Changing a nanobody against an anti-sigma factor antagonist

The target is an anti-sigma factor antagonist from Planctomycetota, possibly a single domain of it.

Target sequence: MPYSLSKHGAAVVAHLTGTVSGSDWVKLIDDLDELIGRGPSRVVLDLTDLESIDSSGLGSIVQLVSRCRMRGSAVGIANPNAFVTGVLEVTRLDQWIGVSKTVDQAIADVGMTS

Starting nanobody, numbered sequentially along the chain: QVQLQESGGGLVQAGGSLRLSCAASGNTSRIYSMGWYRQAPGKEREFVAAILNVGITAYADSVKGRFTISRDNAKNTVYLQMNSLKPEDTAVYYCASNLTDYWGQGTQVTVSS

Folding the sequences together gives this model.
């Protein structure tokens, strides 16, 4: 299982591991929809254990963030490794999606977005 | 502020092709991505395709292999080449920049069987 979901107050944390396929991201999005239901939510992608990301993974992040934002949800990224951080910087996704060093900071940051 | 204008929608037979364009104007120096979303009647708006500032592309599984997104940076314009169209592709297609920060007005694509 390349991901797990947990609730942390008003936030949902998705812990991602290894490398995930496009179909795993579809399942993740569907599971998030069931867990948070209707209305605005706070979502954190915990990348602590994510080793790498390719163009398919970037596309999946784009899809997830897009779906969350259309529902009025805030989305943040926590603790990417140096390689993943570099990919986020080159693509400028880091300027568009909040990136934090810890899951706790990302939870706080998504709770403060307007 | 960014303004987005879609064009190229229309009626096409199944198996046919259509090319959508989206031109961006305004404060375009801050655009990091451009992309396409679509909404069929009675359904939620869904992601179709996006292109990031470094040329990396993303596609929804339902359109992979049939749709191609491209960008002309000099014109601040993104294109969606839609091949092998199916009736299921019928929707209003919306251009968006920086994923979902700015939206166009939409262009109707209708695929008849």
């Amino acid at each position: 299982m390349p991901y797990s979901l947990s609730k942390h107050g008003a936030a949902v944390v998705a812990h991602l591991t290894g490398t995930v396929s496009g179909s795993d991201w579809v399942k993740l999005i569907d599971d998030l929809d069931e867990l948070i239901g209707r209305g605005p939510s706070r979502v954190v992608l915990d990348l602590t254990d994510l080793e790498s990301i390719d163009s398919s993974g970037l596309g999946s992040i784009v899809q997830l963030v897009s779906r969350c934002r259309m529902r009025g949800s805030a989305v943040g990224i926590a603790n990417p490794n140096a390689f993943v951080t570099g990919v986020l910087e080159v693509t400028r996704l880091d300027q568009w999606i909040g990136v934090s060093k810890t899951v706790d900071q990302a939870i706080a940051d998504v709770g403060m977005t307007s | 502020q960014v303004q987005l204008q879609e064009s190229g929608g229309g009626l096409v037979q199944a198996g046919g092709s259509l090319r959508l364009s989206c031109a961006a104007s305004g404060n375009t120096s801050r655009i990091y991505s451009m992309g396409w979303y679509r909404q069929a009647p009675g359904k939620e708006r869904e992601f179709v395709a996006a292109i990031l500032n470094v040329g990396i592309t993303a596609y929804a599984d339902s359109v992979k292999g049939r749709f191609t997104i491209s960008r002309d940076n000099a014109k601040n314009t993104v294109y969606l080449q839609m091949n092998s169209l199916k009736p299921e592709d019928t929707a209003v297609y919306y251009c968006a920049s920086n994923l979902t920060d700015y939206w166009g007005q939409g262009t109707q694509v209708t695929v008849s069987s």

All structures and effects described here come from computation, and none from experiment.

Trial 1. L99W, in CDR3, is predicted to bind better than the starting design. The leucine lies against the target's V62, V65 and W96. The tryptophan keeps V62 and W96, gives up V65 and reaches T91 and L93, so its broad ring plausibly covers more of this largely nonpolar patch. The pose also shifts: the binder's T100 leaves the target's S66 and R69 to rest against W96 and hydrogen bond to it, which may contribute to the gain. This design becomes the running best.

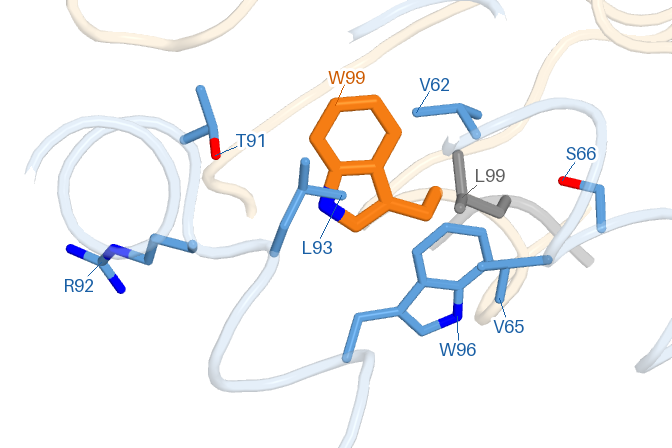
L99W near the target's V62, T91, L93 and W96, with the old side chain in gray, the new one in orange and target residues in blue. Here and below, any dashes link polar atoms that lie close in one sampled model; some don't hold up in repeat predictions, and the text doesn't count them.

Trial 2. With Y32I, in CDR1, the nanobody is predicted to bind much worse than the running best. The tyrosine lies against R92, in a target loop, whereas the variant cannot be placed on the target with confidence. An aromatic ring offers arginine a flat face, which a branched isoleucine probably cannot imitate. Y32 stays.

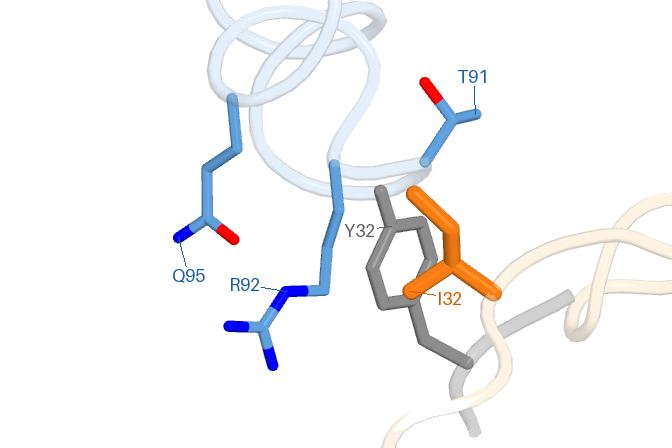
Y32I beside the target's T91, R92 and Q95.

Trial 3. The CDR2 change L52F is predicted to bind better. In the current pose the leucine contacts the target's T91, and phenylalanine keeps that contact while extending to L93. A longer nonpolar side chain seems to suit this hydrophobic spot. Elsewhere, the binder's K64 gains a hydrogen bond to the target's S56, while the binder's E44 loses a salt bridge with the target's R38. The running best now carries L52F+L99W.

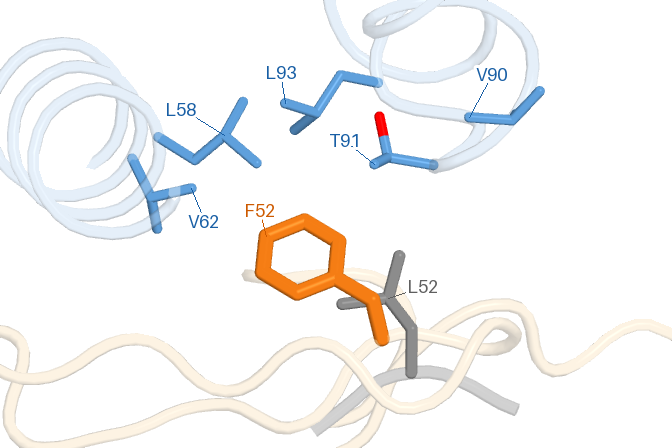
L52F among the target's L58, V62, T91 and L93.

Trial 4. N98L, in CDR3, is predicted to bind worse. The asparagine only grazes the target's W96, and the leucine variant forms a backbone hydrogen bond to that residue. Its neighbours lose out, however: the binder's W99 parts from the target's V62, and the binder's T100 no longer nestles against the target's S66 and W96. The new bond, even with the salt bridge from the binder's E44 restored, apparently does not pay for the disturbed loop. N98 is kept.

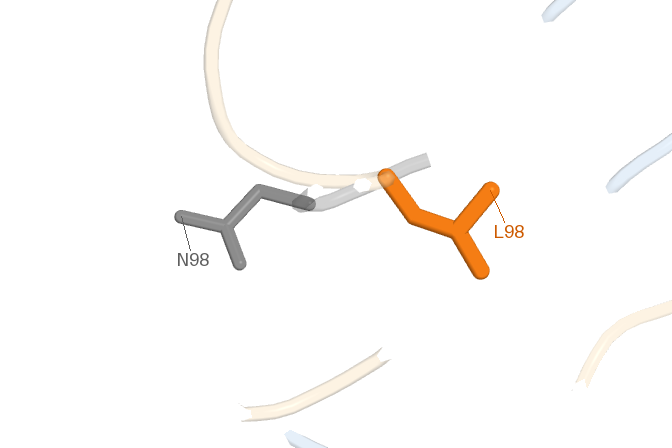
N98L, with no target residue near enough to be drawn.

Trial 5. Predicted binding is much worse for Y32W+T100R, and the pair is dropped. In the running best, Y32 touches the target's R92 and Q95, while T100 sits against the target's S66 and W96, with a hydrogen bond to the latter. The variant has no reliable placement. Both replacements add bulk, and the arginine brings positive charge near the target's R69, but either change could be responsible.

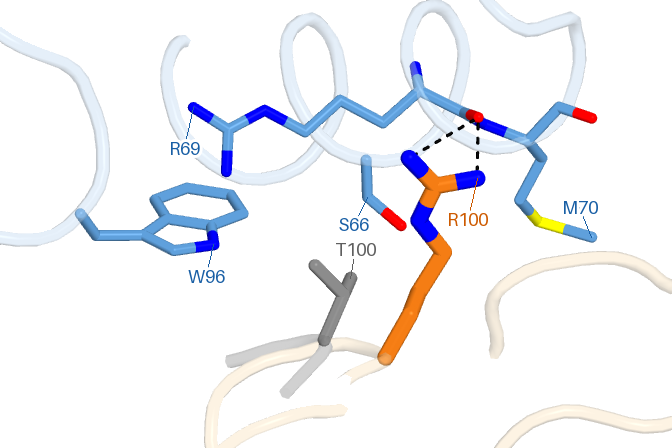
T100R with the target's S66, R69, M70 and W96.

Trial 6. The CDR3 pair N98W+T100Y is predicted to bind much worse. W98 looks well engaged, contacting the target's V62, L93 and W96 and making a backbone hydrogen bond to W96. But the binder's W99 loses those same V62 and L93 contacts, and Y100 finds no lasting partner to replace the threonine's. The new tryptophan seems merely to displace its neighbour, though the two changes cannot be judged separately. Neither is kept.

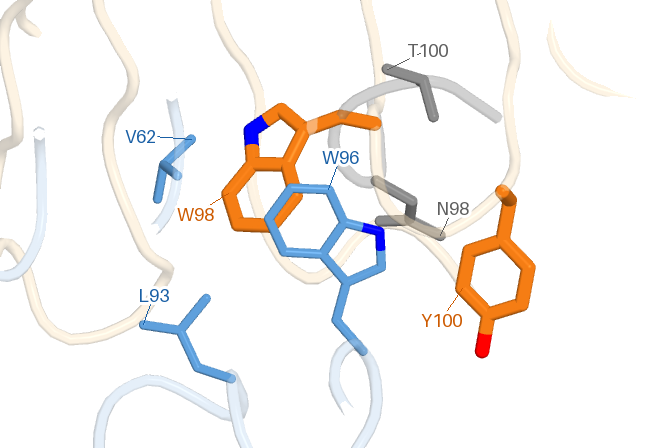
N98W+T100Y by the target's V62, L93 and W96, with the old binder laid onto the new pose.

Trial 7. For N98V+D101K, also in CDR3, the prediction is much worse binding. Both original residues only brush the target's W96, yet the variant yields no trustworthy complex, so direct contacts explain little. A branched valine could alter the loop's shape, and lysine reverses a charge that paired with the target's R69 in the starting design. The running best is unchanged.

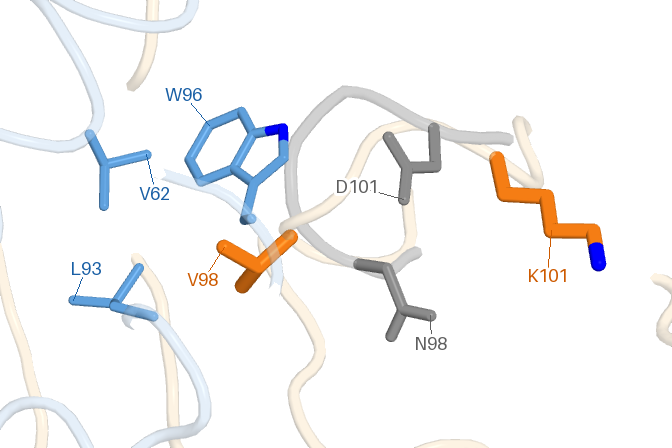
N98V+D101K near the target's V62, L93 and W96.

Trial 8. N98S alone is predicted to bind much worse. Serine lacks even the asparagine's faint touch on the target's W96, and the binder's W99 loses contact with the target's R92. These losses look small for so large an effect. Since serine is also polar, polarity alone is evidently not what this position needs, and N98 remains.

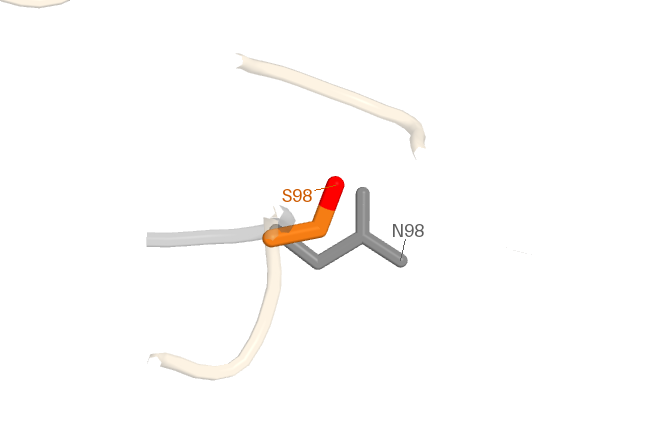
N98S, with no target residue within drawing range.

Trial 9. Removing the side chain with N98G gives a design predicted to bind much worse, and it is set aside. Glycine makes no stable contact with the target. As with leucine here, the binder's W99 comes away from the target's V62, and the binder's T100 loses its close fit against the target's S66 and W96. That such different replacements upset the same neighbours suggests that asparagine helps hold CDR3 in shape.

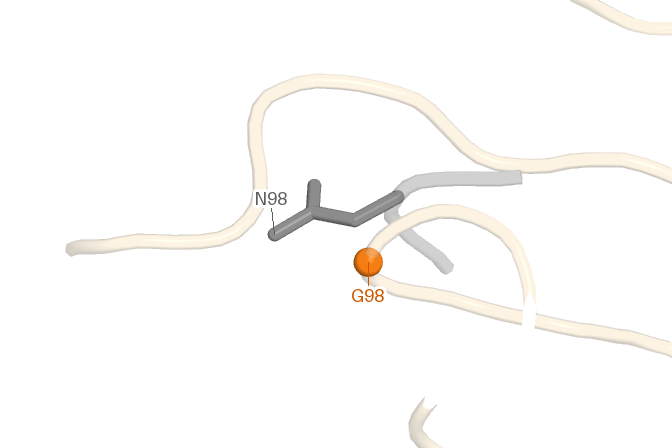
N98G, shown without target residues because none lies close.

Trial 10. I56V, in CDR2, is predicted to bind about as well as the running best. Isoleucine rests against the target's L58, while the shorter valine only skims S55 and L58. Loosening this contact costs nothing evident, which suggests that it contributes little. With no gain, I56 stays.

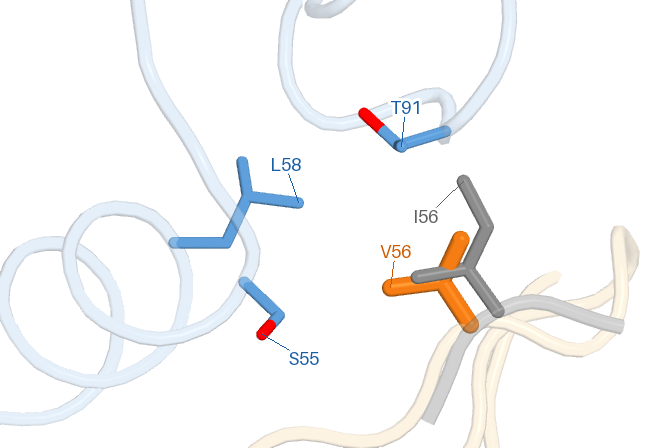
I56V next to the target's S55, L58 and T91.

Trial 11. With N98R, predicted binding is much worse. The asparagine's light contact with the target's W96 gives way to a model too uncertain for contacts to be read. A long cation may be unwelcome near the target's R69, but neutral replacements also do badly, so losing the asparagine's presumed support of the loop is the more general explanation. The change is discarded.

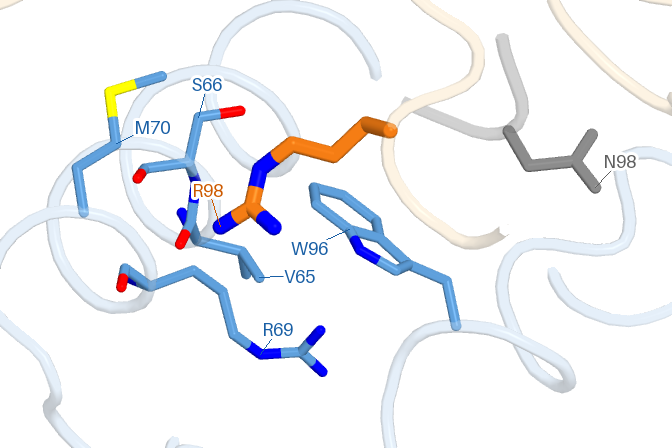
N98R laid onto the earlier design's pose, with the target's V65, S66, R69, M70 and W96.

Trial 12. I56P leaves predicted binding essentially unchanged. Proline gives up the isoleucine's contact with the target's L58 and makes no persistent one of its own. The binder's V54 picks up the target's T91, and the binder's T100 replaces its Y37 against the target's M70. Together with the valine result, this suggests that position 56 is peripheral. The running best keeps I56.

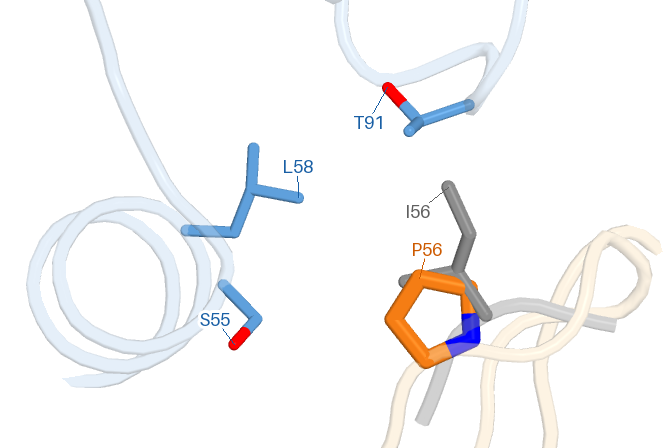
I56P alongside the target's S55, L58 and T91.

Trial 13. F52Y+T57F, both in CDR2, is predicted to bind much worse. Tyrosine keeps the phenylalanine's contact with the target's T91 but trades L93 for L58, while F57, like the threonine before it, only grazes the target's S55. Among other shifts, the binder's V54 loses the target's V90. A hydroxyl may sit poorly in the nonpolar site around position 52, although the bulk added at 57 could also be at fault. Neither change is carried forward.

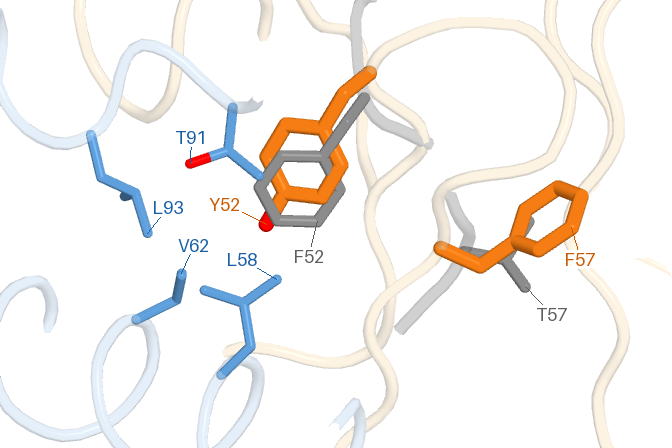
F52Y+T57F with the target's L58, V62, T91 and L93.

Trial 14. Lengthening a CDR2 side chain with V54L yields a nanobody predicted to bind much worse. Leucine touches the target's V90 just as valine does. The binder's W99 gains the target's T91, but the binder's F52 loses the target's L93. The larger side chain may nudge CDR2 enough to undo the contact that F52 introduced. V54 is retained.

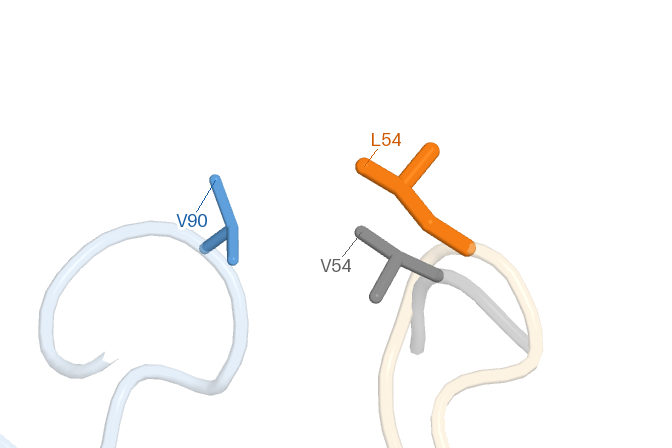
V54L against the target's V90.

Trial 15. Y32F+W99L, which alters CDR1 and restores the original leucine in CDR3, is predicted to bind better. F32 keeps the target's R92 but lets go of Q95. L99 retains the target's W96 while giving up the tryptophan's contacts with V62, R92 and L93. The binder's D61 gains a backbone hydrogen bond to the target's Q63, and the binder's T100 moves from the target's S66 to M70, which the binder's Y37 leaves. These contacts do not readily explain the gain, and neither change can be credited alone. Tryptophan helped in trial 1, before F52 also reached the target's L93, so its value may depend on its surroundings. This becomes the running best, carrying Y32F+L52F.

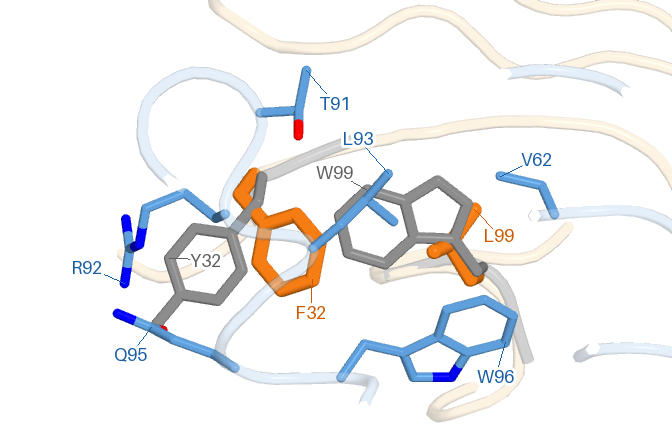
Y32F+W99L among the target's V62, R92, L93, Q95 and W96.

Trial 16. F52L+N98S is predicted to bind much worse than the new running best. It removes the ring that meets the target's T91 and L93, along with the asparagine at the edge of the target's W96, and no dependable pose results. This agrees with trials 3 and 8, which favored phenylalanine and asparagine at these positions, though each change's share here is unknown. The pair is not kept.

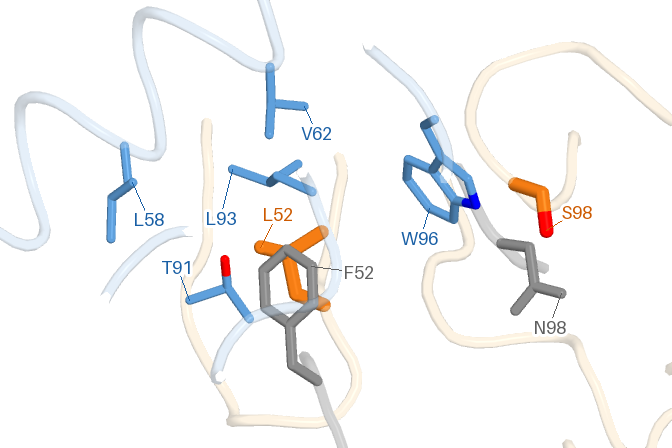
F52L+N98S near the target's L58, V62, T91, L93 and W96.

The best design overall comes from trial 15. It differs from the start only by Y32F+L52F, has a confidently modelled interface and is predicted to bind much better than the starting nanobody.

Final sequence: QVQLQESGGGLVQAGGSLRLSCAASGNTSRIFSMGWYRQAPGKEREFVAAIFNVGITAYADSVKGRFTISRDNAKNTVYLQMNSLKPEDTAVYYCASNLTDYWGQGTQVTVSS

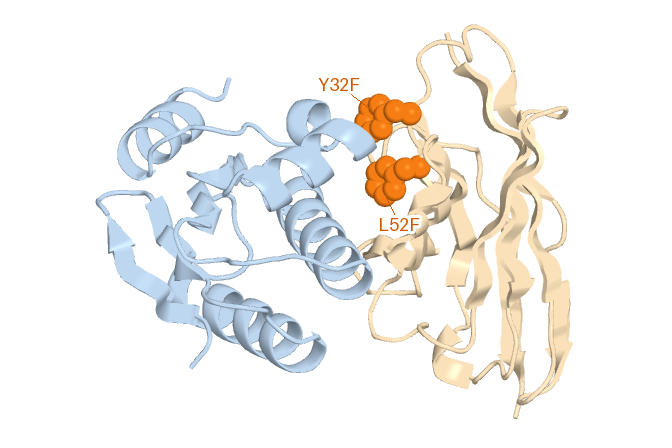
The final complex, with the target in pale blue, the binder in pale orange and the side chains that differ from the start as orange spheres.

For this target, the predictions favor a binder that covers the largely nonpolar helical surface around V90, T91, L93 and W96 with closely fitted side chains. In the nanobody, that means phenylalanine at 52 against the target's T91 and L93, and a compact valine at 54 against the target's V90. Position 99 takes a hydrophobic residue against the target's W96, with leucine or tryptophan depending on context, and threonine at 100 supplies a hydrogen bond to the same residue. At 32, a six-membered aromatic ring facing the target's R92 is favored, and it need not carry a hydroxyl.

The framework supplies the rest of the modelled interface, although no trial changes it. The binder's F47 covers the target's V62 and Q63, and its R45 and W103 lie against the target's M70. Polar links run from the binder's Y37, E44, D61 and K64 to the target's S66, R71, Q63 and S56, respectively.

The predictions argue most consistently against replacing the binder's N98, even though it hardly meets the target. They also disfavor isoleucine at 32 and leucine at 54. Bulky residues at 100, lysine at 101 and F52Y+T57F fare poorly too, but are seen only as paired changes. Position 56 tolerates valine or proline, with no predicted benefit from either.